The surface this nanobody covers is one face of a fibronectin type-III domain-containing protein from Lentimicrobium sp. Its strands display hydrophobic side chains and threonines among charged residues, with loops around the rim. The nanobody meets it with all three CDR loops and part of its framework.

Target sequence: MTGKAASLPVIDDVDVVIDGGTATISANITPGNASTIVGLQHGATNEYGTDTRSEESPLSGYETVRDEWEITGLLPGTYHYMIYATNALGTAETEDLTFEII

Starting nanobody: QVQLVESGGGLVRPGGSLRLSCAASGSISSFYFIGWYRQAPGKQRELVARIYIGGHIKYADSVKGRFTISRDNAKNAVYLQMNSLKPEDTAVYYCNAVALSDDAPEYWGQGTQVTVSS

Predicted starting complex, target first:
């Protein structure tokens, strides 16, 4: 990764692991050589309500980082989430995604 | 140490309009994002609109075509123009931002009440 121009962030490889009332969401984030914040919007609807930034935010450089979020204490139901990453060049967002707590 | 100051809330009839303002105070000059959430009694808080540093704007589906978010870079302020207001838009509206700095701190305003009622 040599002296390349900055680029849009990239989000890929989104995964969810459920254990009881806990959801662990993870994704690969590539910051594109610009200071990049990353967050997870989540809630009971696709309008969410909670925005939890990744602990490693802001990211910089070219290296892909695996970000992870742990949501605990969830009651049974369907939940919605979306991951975003933003830097000065622009914003990447996932589509609205869901998981179930039984 | 930044504070977000909302203004522009009030009582309006259905079909009316309001314009909310959010101005940052303190030492920051820009944000990774700034926008609006709302919360009605007995309901979960929900995102209304957000503008990101690169200019990307996200709206909640329930407000698309009726609300417009905009930013005044010189004043470091954000506005929410709310048209065609409905009773279901009744809520406390909160300004929310993440500052452009090393630790990317998050800030919330105290909220402004919007009531849409005949």
């Amino acid at each position: 990764m040599t002296g390349k121009a900055a680029s849009l962030p990239v989000i890929d490889d989104v995964d969810v692991v459920i254990d009881g009332g806990t959801a662990t969401i993870s994704a690969n984030i590539t910051p594109g050589n610009a200071s990049t914040i990353v967050g997870l919007q989540h809630g009971a609807t696709n309008e969410y309500g909670t925005d939890t930034r990744s602990e490693e935010s802001p990211l910089s450089g070219y290296e892909t980082v695996r970000d992870e979020w742990e949501i605990t204490g969830l009651l049974p139901g369907t939940y919605h989430y979306m991951i975003y990453a933003t830097n000065a060049l622009g914003t990447a967002e996932t589509e609205d995604l869901t998981f179930e707590i039984i | 140490q930044v504070q977000l100051v909302e203004s522009g809330g009030g009582l309006v009839r259905p079909g009316g309009s309001l314009r909310l303002s959010c101005a940052a105070s303190g030492s920051i000059s820009s944000f990774y994002f700034i926008g609006w959430y709302r919360q009605a009694p007995g309901k979960q808080r929900e995102l209304v609109a957000r503008i990101y540093i690169g200019g990307h704007i996200k709206y909640a589906d329930s407000v698309k075509g009726r609300f417009t978010i905009s930013r005044d870079n010189a004043k470091n302020a954000v506005y929410l123009q709310m048209n065609s207001l409905k009773p279901e838009d009744t809520a406390v509206y909160y300004c929310n931002a993440v500052a452009l700095s090393d630790d990317a701190p998050e800030y919330w305003g105290q909220g402004t009440q919007v009531t849409v009622s005949s």

All structures and binding effects here are computed, not measured. Residues are numbered sequentially along each chain, not by an antibody scheme. Each design edits the current lead, initially the starting nanobody, and is compared with it.

## Design 1: position 58

Which way does binding move if we change lysine 58 to arginine?

Prediction: Neither way, so the lead stays. In CDR2, Lys58 rests against the target's Met82. Arginine keeps that contact and adds a salt bridge to the target's Glu93. Such a pair may gain little over leaving both charges in water.

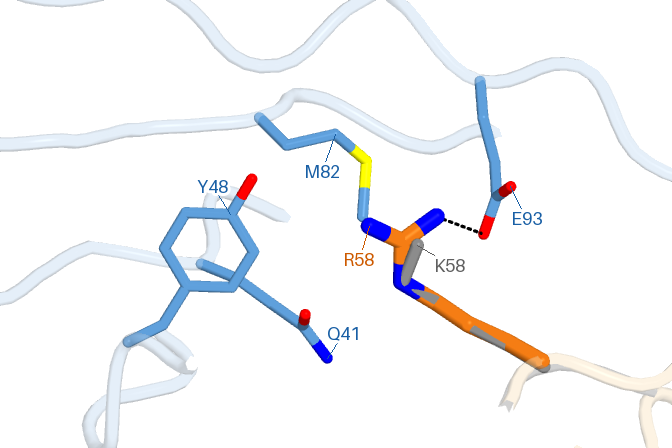
Lysine 58 (gray) to arginine (orange), with the target's Gln41, Tyr48, Met82 and Glu93 in blue. Here and below, any dashes link polar atoms that lie close in one sampled model; the text counts only contacts that most of the models share.

## Design 2: position 50

Is arginine 50 to phenylalanine a downgrade from the current lead?

Prediction: Yes, a large one. Arg50, in CDR2, forms a salt bridge with the target's Asp51. A phenyl ring offers that carboxylate neither charge nor hydrogen bonds, which probably explains why the variant has no reliable bound pose.

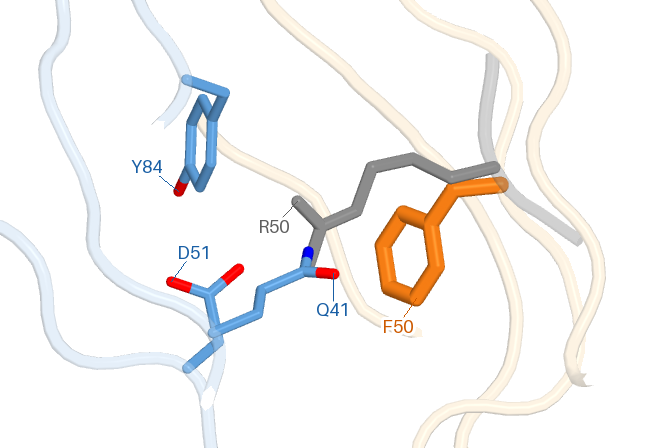
Arginine 50 to phenylalanine, beside the target's Gln41, Asp51 and Tyr84.

## Design 3: position 98

Does valine 98 to lysine give a stronger or a weaker binder?

Prediction: Much weaker. Val98, in CDR3, sits against the target's Ile37 and Arg53. The lysine variant cannot be placed with confidence, plausibly because it puts a long, positive side chain between a hydrophobic residue and another positive charge.

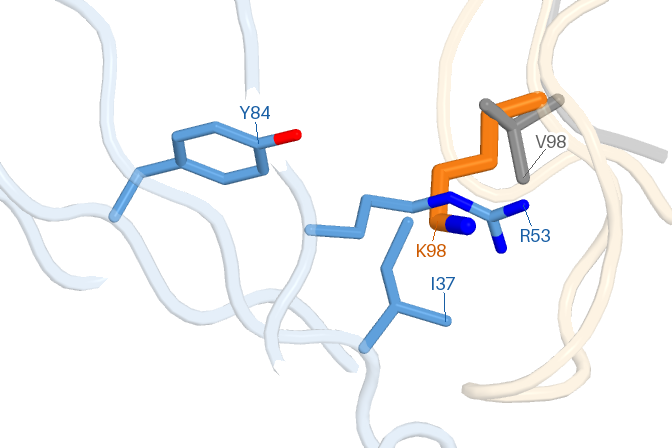
Valine 98 to lysine, laid onto the earlier design's pose near the target's Ile37, Arg53 and Tyr84.

## Design 4: position 52

Imagine changing only tyrosine 52 to serine. How does affinity compare?

Prediction: Far lower. The ring of Tyr52, in CDR2, lies across the target's Tyr84, Thr86 and Thr91. With serine, no convincing complex emerges. A hydroxyl on so short a side chain presumably leaves that patch uncovered.

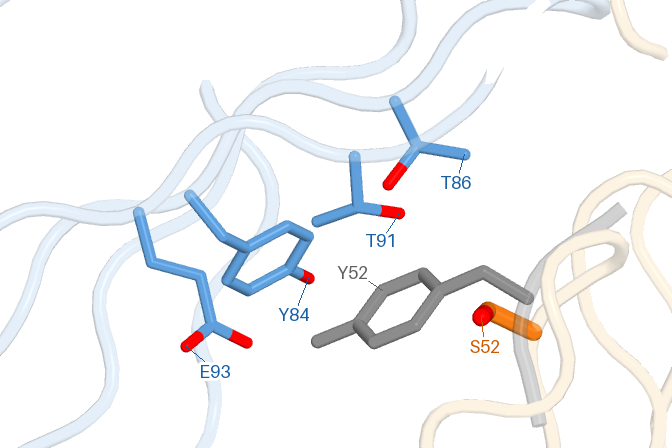
Tyrosine 52 to serine, facing the target's Tyr84, Thr86, Thr91 and Glu93.

## Design 5: position 58

Consider lysine 58 to asparagine: better, worse or equivalent?

Prediction: Equivalent, and the edit is not kept. Asparagine gives up lysine's contact with the target's Met82 and hydrogen-bonds to the target's Glu93 instead. The trade seems even, suggesting that this position does not need a positive charge.

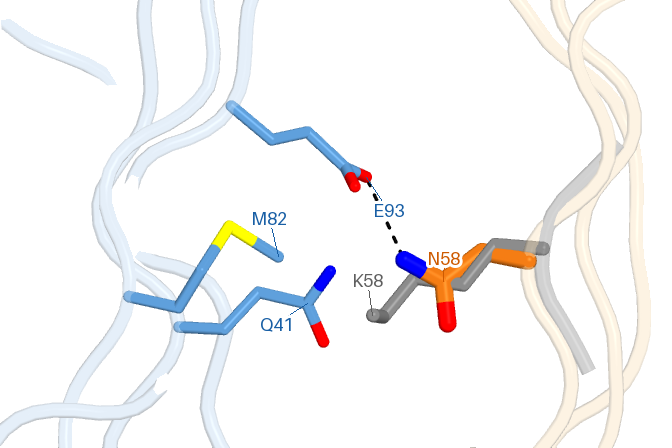
Lysine 58 to asparagine, with the target's Gln41, Met82 and Glu93.

## Design 6: position 50

If we change arginine 50 to glutamate, should the binder improve?

Prediction: No, expect a steep decline. An acid replaces the salt-bridge partner of the target's Asp51, and the pose becomes uncertain. Repulsion may contribute, but neutral phenylalanine also fares badly, so losing arginine's pairing is the likelier common cause.

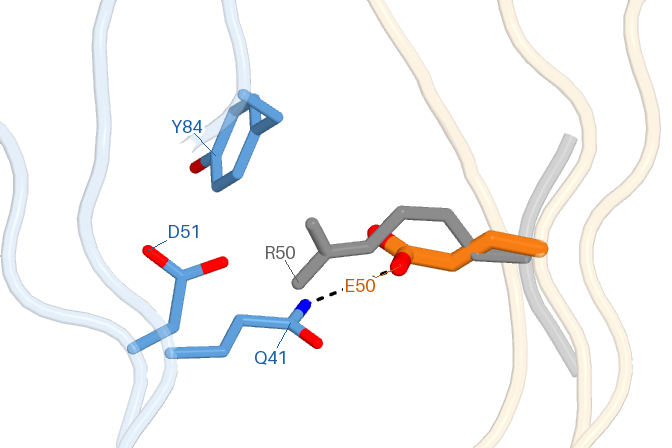
Arginine 50 to glutamate, near the target's Gln41, Asp51 and Tyr84.

## Design 7: position 52

In which direction does tyrosine 52 to valine move binding?

Prediction: Sharply downward, with no dependable pose. Valine is hydrophobic but short and branched, and probably cannot span the target's Tyr84, Thr86 and Thr91 as the ring does.

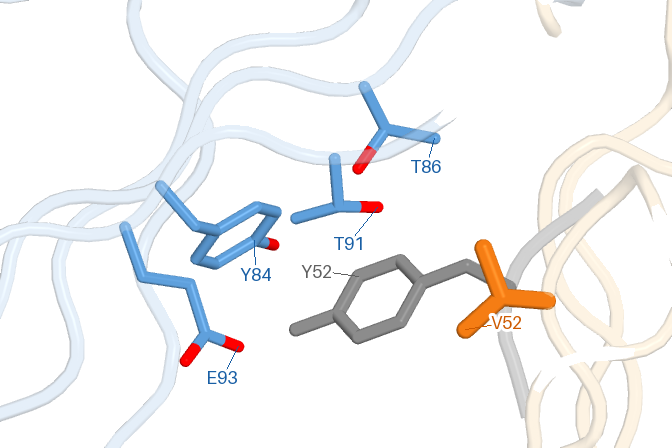
Tyrosine 52 to valine, opposite the target's Tyr84, Thr86, Thr91 and Glu93.

## Design 8: position 104

Should we count alanine 104 to lysine as a downgrade?

Prediction: Yes, a clear one. Ala104, in CDR3, touches the target's Pro58, and its backbone hydrogen-bonds to the target's Arg53. Lysine trades these for contact with the target's Ile37 and a hydrogen bond to the backbone of its Ser57.

Elsewhere, the binder's Tyr37 gains a hydrogen bond to the target's Asp51, but the binder's Phe33, Arg45 and Lys58 each lose a contact. Accommodating the longer side chain appears to shift the whole fit.

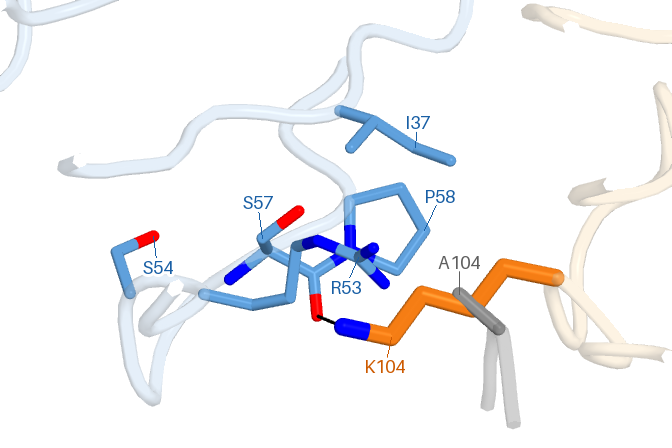
Alanine 104 to lysine, among the target's Ile37, Arg53, Ser57 and Pro58.

## Design 9: position 52

Would tyrosine 52 to arginine make the binder stronger or weaker?

Prediction: Far weaker, and the bound arrangement is unresolved. Arginine has length, and the target's Glu93 is nearby, yet a flexible, charged chain seems a poor substitute for a ring lying on the target's Tyr84, Thr86 and Thr91.

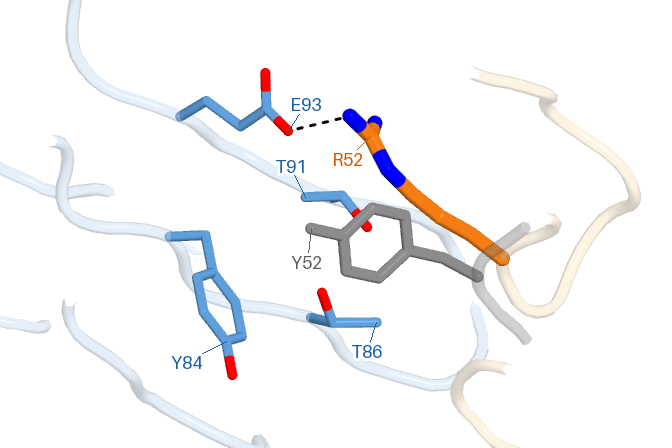
Tyrosine 52 to arginine, with the target's Tyr84, Thr86, Thr91 and Glu93.

## Design 10: position 33

Picture the current lead with phenylalanine 33 changed to serine. What happens to affinity?

Prediction: It falls a long way. Phe33, in CDR1, nestles against the target's Ile37 and Tyr84. The serine variant has no trustworthy pose, likely because a small polar group cannot bury those hydrophobic surfaces.

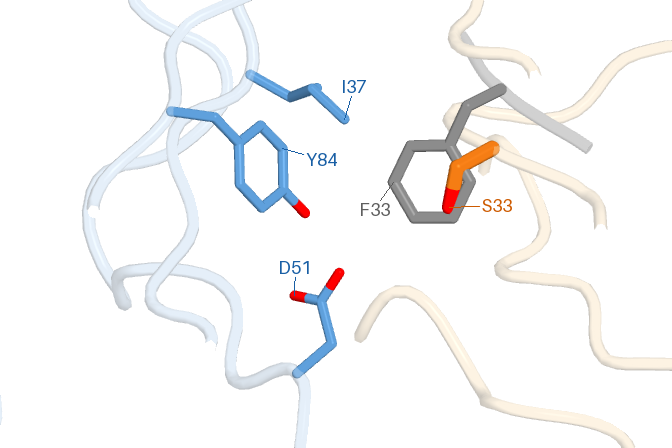
Phenylalanine 33 to serine, near the target's Ile37, Asp51 and Tyr84.

## Design 11: position 98

How does valine 98 to glutamate rate: better, worse or the same?

Prediction: Worse. Glutamate forms a salt bridge with the target's Arg53 but gives up valine's packing there and on the target's Ile37. The binder's Lys58, Asp103 and Ala104 gain contacts, while its Arg45 and His56 lose hydrogen bonds and its Ala60 leaves the target's Glu47. Since both charges lose ground here, compact hydrophobic packing seems to matter more than an ion pair.

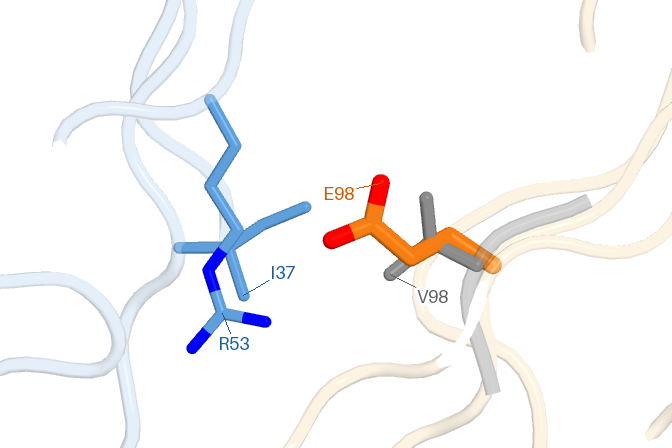
Valine 98 to glutamate, beside the target's Ile37 and Arg53.

## Design 12: position 100

Should we expect leucine 100 to glutamate to improve the binder?

Prediction: Yes, greatly, and this becomes the current lead. Neither residue at this CDR3 position keeps a steady contact with the target, so direct contacts do not explain the gain.

Elsewhere, the binder's Glu106 forms a salt bridge with the target's Arg53, which loses its hydrogen bond to the backbone of the binder's Ala104. The binder's Ile53 also reaches the target's Asn87. Perhaps a water-friendly residue lets the loop settle differently.

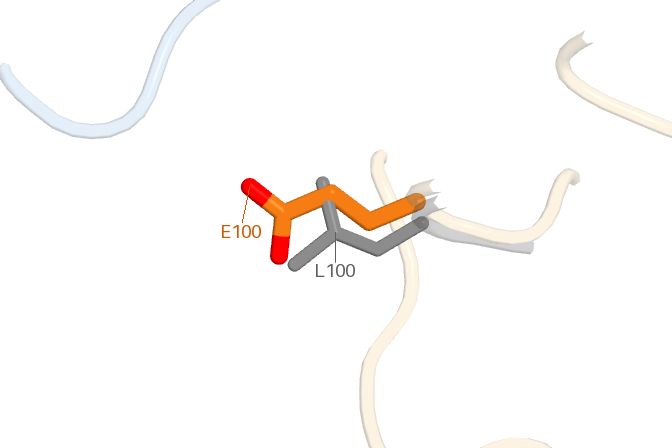
Leucine 100 to glutamate, with no target residue close enough to be drawn.

## Design 13: position 54

Does glycine 54 to serine send binding up or down?

Prediction: Clearly up, so Ser54 joins Glu100 in the lead. Gly54, in CDR2, only grazes the target's Asn87 and Ala88. Serine rests on the target's Gly90 and hydrogen-bonds to its Thr91, while the binder's Tyr52 gains a hydrogen bond to the target's Glu93. A small polar side chain seems to fill unused space beside this target turn.

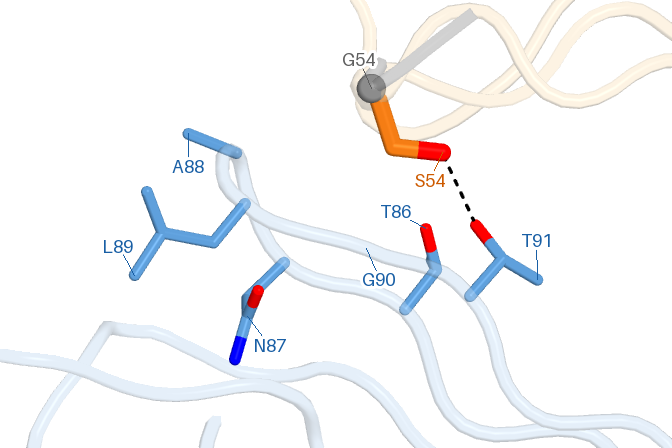
Glycine 54 to serine, along the target's stretch from Thr86 to Thr91.

## Design 14: position 104

Is alanine 104 to methionine a step down from the current lead?

Prediction: Yes, a long step down. Alanine still touches the target's Pro58, whereas methionine leaves the complex poorly defined. Charged lysine and neutral methionine both do harm here, which points to limited room.

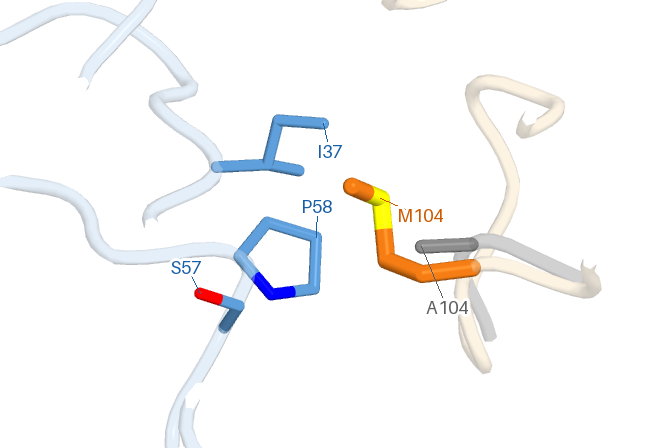
Alanine 104 to methionine, laid onto the earlier design's pose near the target's Ile37, Ser57 and Pro58.

## Design 15: position 52

With tyrosine 52 changed to leucine, is the binder stronger or weaker?

Prediction: Much weaker, with no settled pose. Tyr52 now hydrogen-bonds to the target's Glu93 as well as covering its Tyr84, Thr86 and Thr91. Leucine supplies hydrophobic bulk without the flat face or hydroxyl, and that is apparently insufficient.

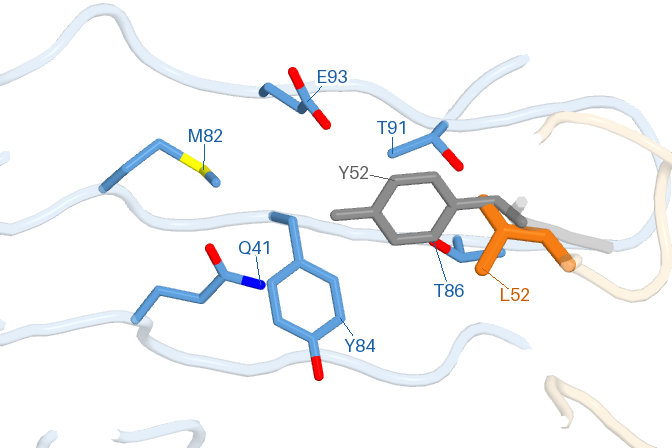
Tyrosine 52 to leucine, with the target's Tyr84, Thr86, Thr91 and Glu93.

## Design 16: position 32

Suppose the only difference is tyrosine 32 to leucine. Where does affinity land?

Prediction: Far below the lead's. Tyr32, in CDR1, hydrogen-bonds to the target's Ser35 and leans on its Ile37 and Pro58. The leucine variant yields no credible complex. It removes ring and hydroxyl together, so we cannot tell which matters more.

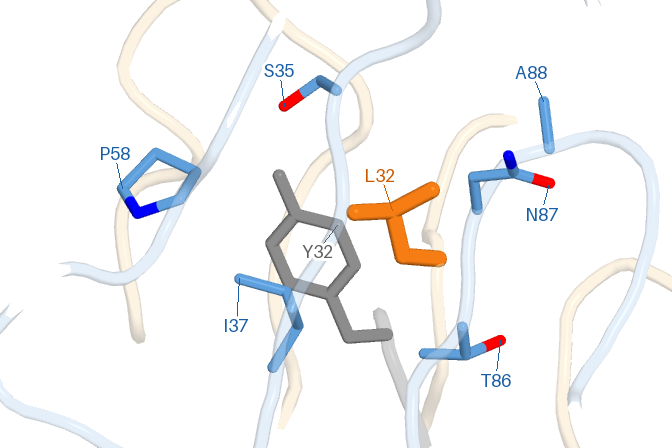
Tyrosine 32 to leucine, near the target's Ser35, Ile37 and Pro58.

## Design 17: position 58

Take lysine 58 to histidine: better, worse or equivalent?

Prediction: Better, and the edit is carried forward. Lys58 now touches the target's Met82 and Glu93. Histidine keeps both contacts and adds a hydrogen bond to Glu93. The binder's Tyr37 and Leu47 engage the target's Gln41, and its Tyr52 packs against the target's Glu93, although its Glu106 lets go of the target's Arg53.

Arginine also reaches both Met82 and Glu93, without benefit, so histidine's compact ring may simply fit better. But arginine and asparagine are tested on the starting nanobody, which makes the comparison imperfect.

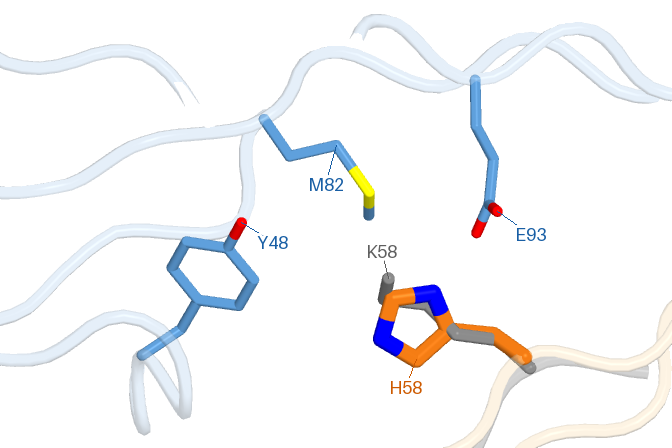
Lysine 58 to histidine, beside the target's Tyr48, Met82 and Glu93.

## Design 18: position 52

If we introduce tyrosine 52 to threonine, should binding improve?

Prediction: No, expect a severe decline and an unreliable pose. Threonine has a hydroxyl, but is probably too short to reach the target's Glu93 or cover its Tyr84, Thr86 and Thr91. Like every other replacement tried here, it lacks an aromatic ring.

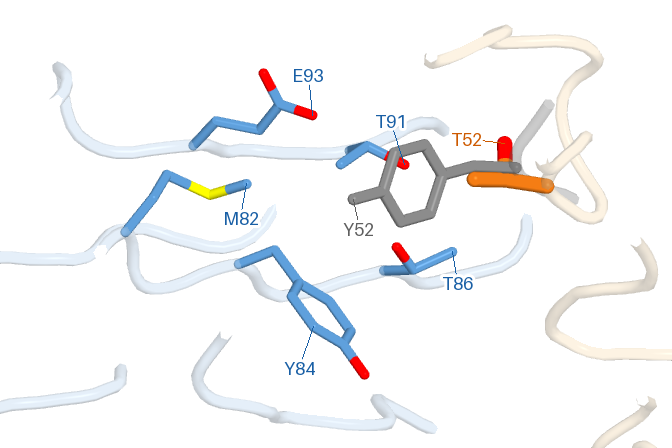
Tyrosine 52 to threonine, facing the target's Met82, Tyr84, Thr86, Thr91 and Glu93.

## What this target wants

The best design is Design 17, which carries leucine 100 to glutamate, glycine 54 to serine and lysine 58 to histidine. It is predicted to bind far better than the starting nanobody, with a confidently modelled interface.

Final sequence: QVQLVESGGGLVRPGGSLRLSCAASGSISSFYFIGWYRQAPGKQRELVARIYISGHIHYADSVKGRFTISRDNAKNAVYLQMNSLKPEDTAVYYCNAVAESDDAPEYWGQGTQVTVSS

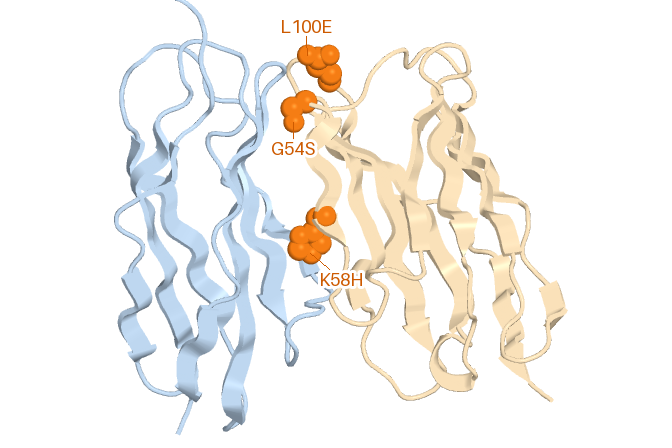
The whole final complex, with the target pale blue, the binder pale orange and the side chains that differ from the start as orange spheres.

The predictions favor three binder aromatics: Tyr32 by the target's Ser35, Ile37 and Pro58, Phe33 on its Tyr84, and Tyr52 across its Tyr84, Thr86 and Thr91. Other aromatics remain untested at these positions. They also favor the binder's Arg50 paired with the target's Asp51, and compact side chains at binder positions 98 and 104, by the target's Arg53 and Pro58.

Around that core, the predictions favor a small hydrogen-bonding serine at binder position 54 for the target's Thr91, histidine at 58 for its Met82 and Glu93, and glutamate over leucine at 100, outside the contact surface. The binder's framework also engages the target's Gln41 and its loop from Asn46 to Gly49, though no edit tests those framework residues.

The predictions argue against removing the binder's rings or Arg50, placing either charge at 98, or lengthening the side chain at 104. They also caution against counting on a new salt bridge, especially one that costs existing packing.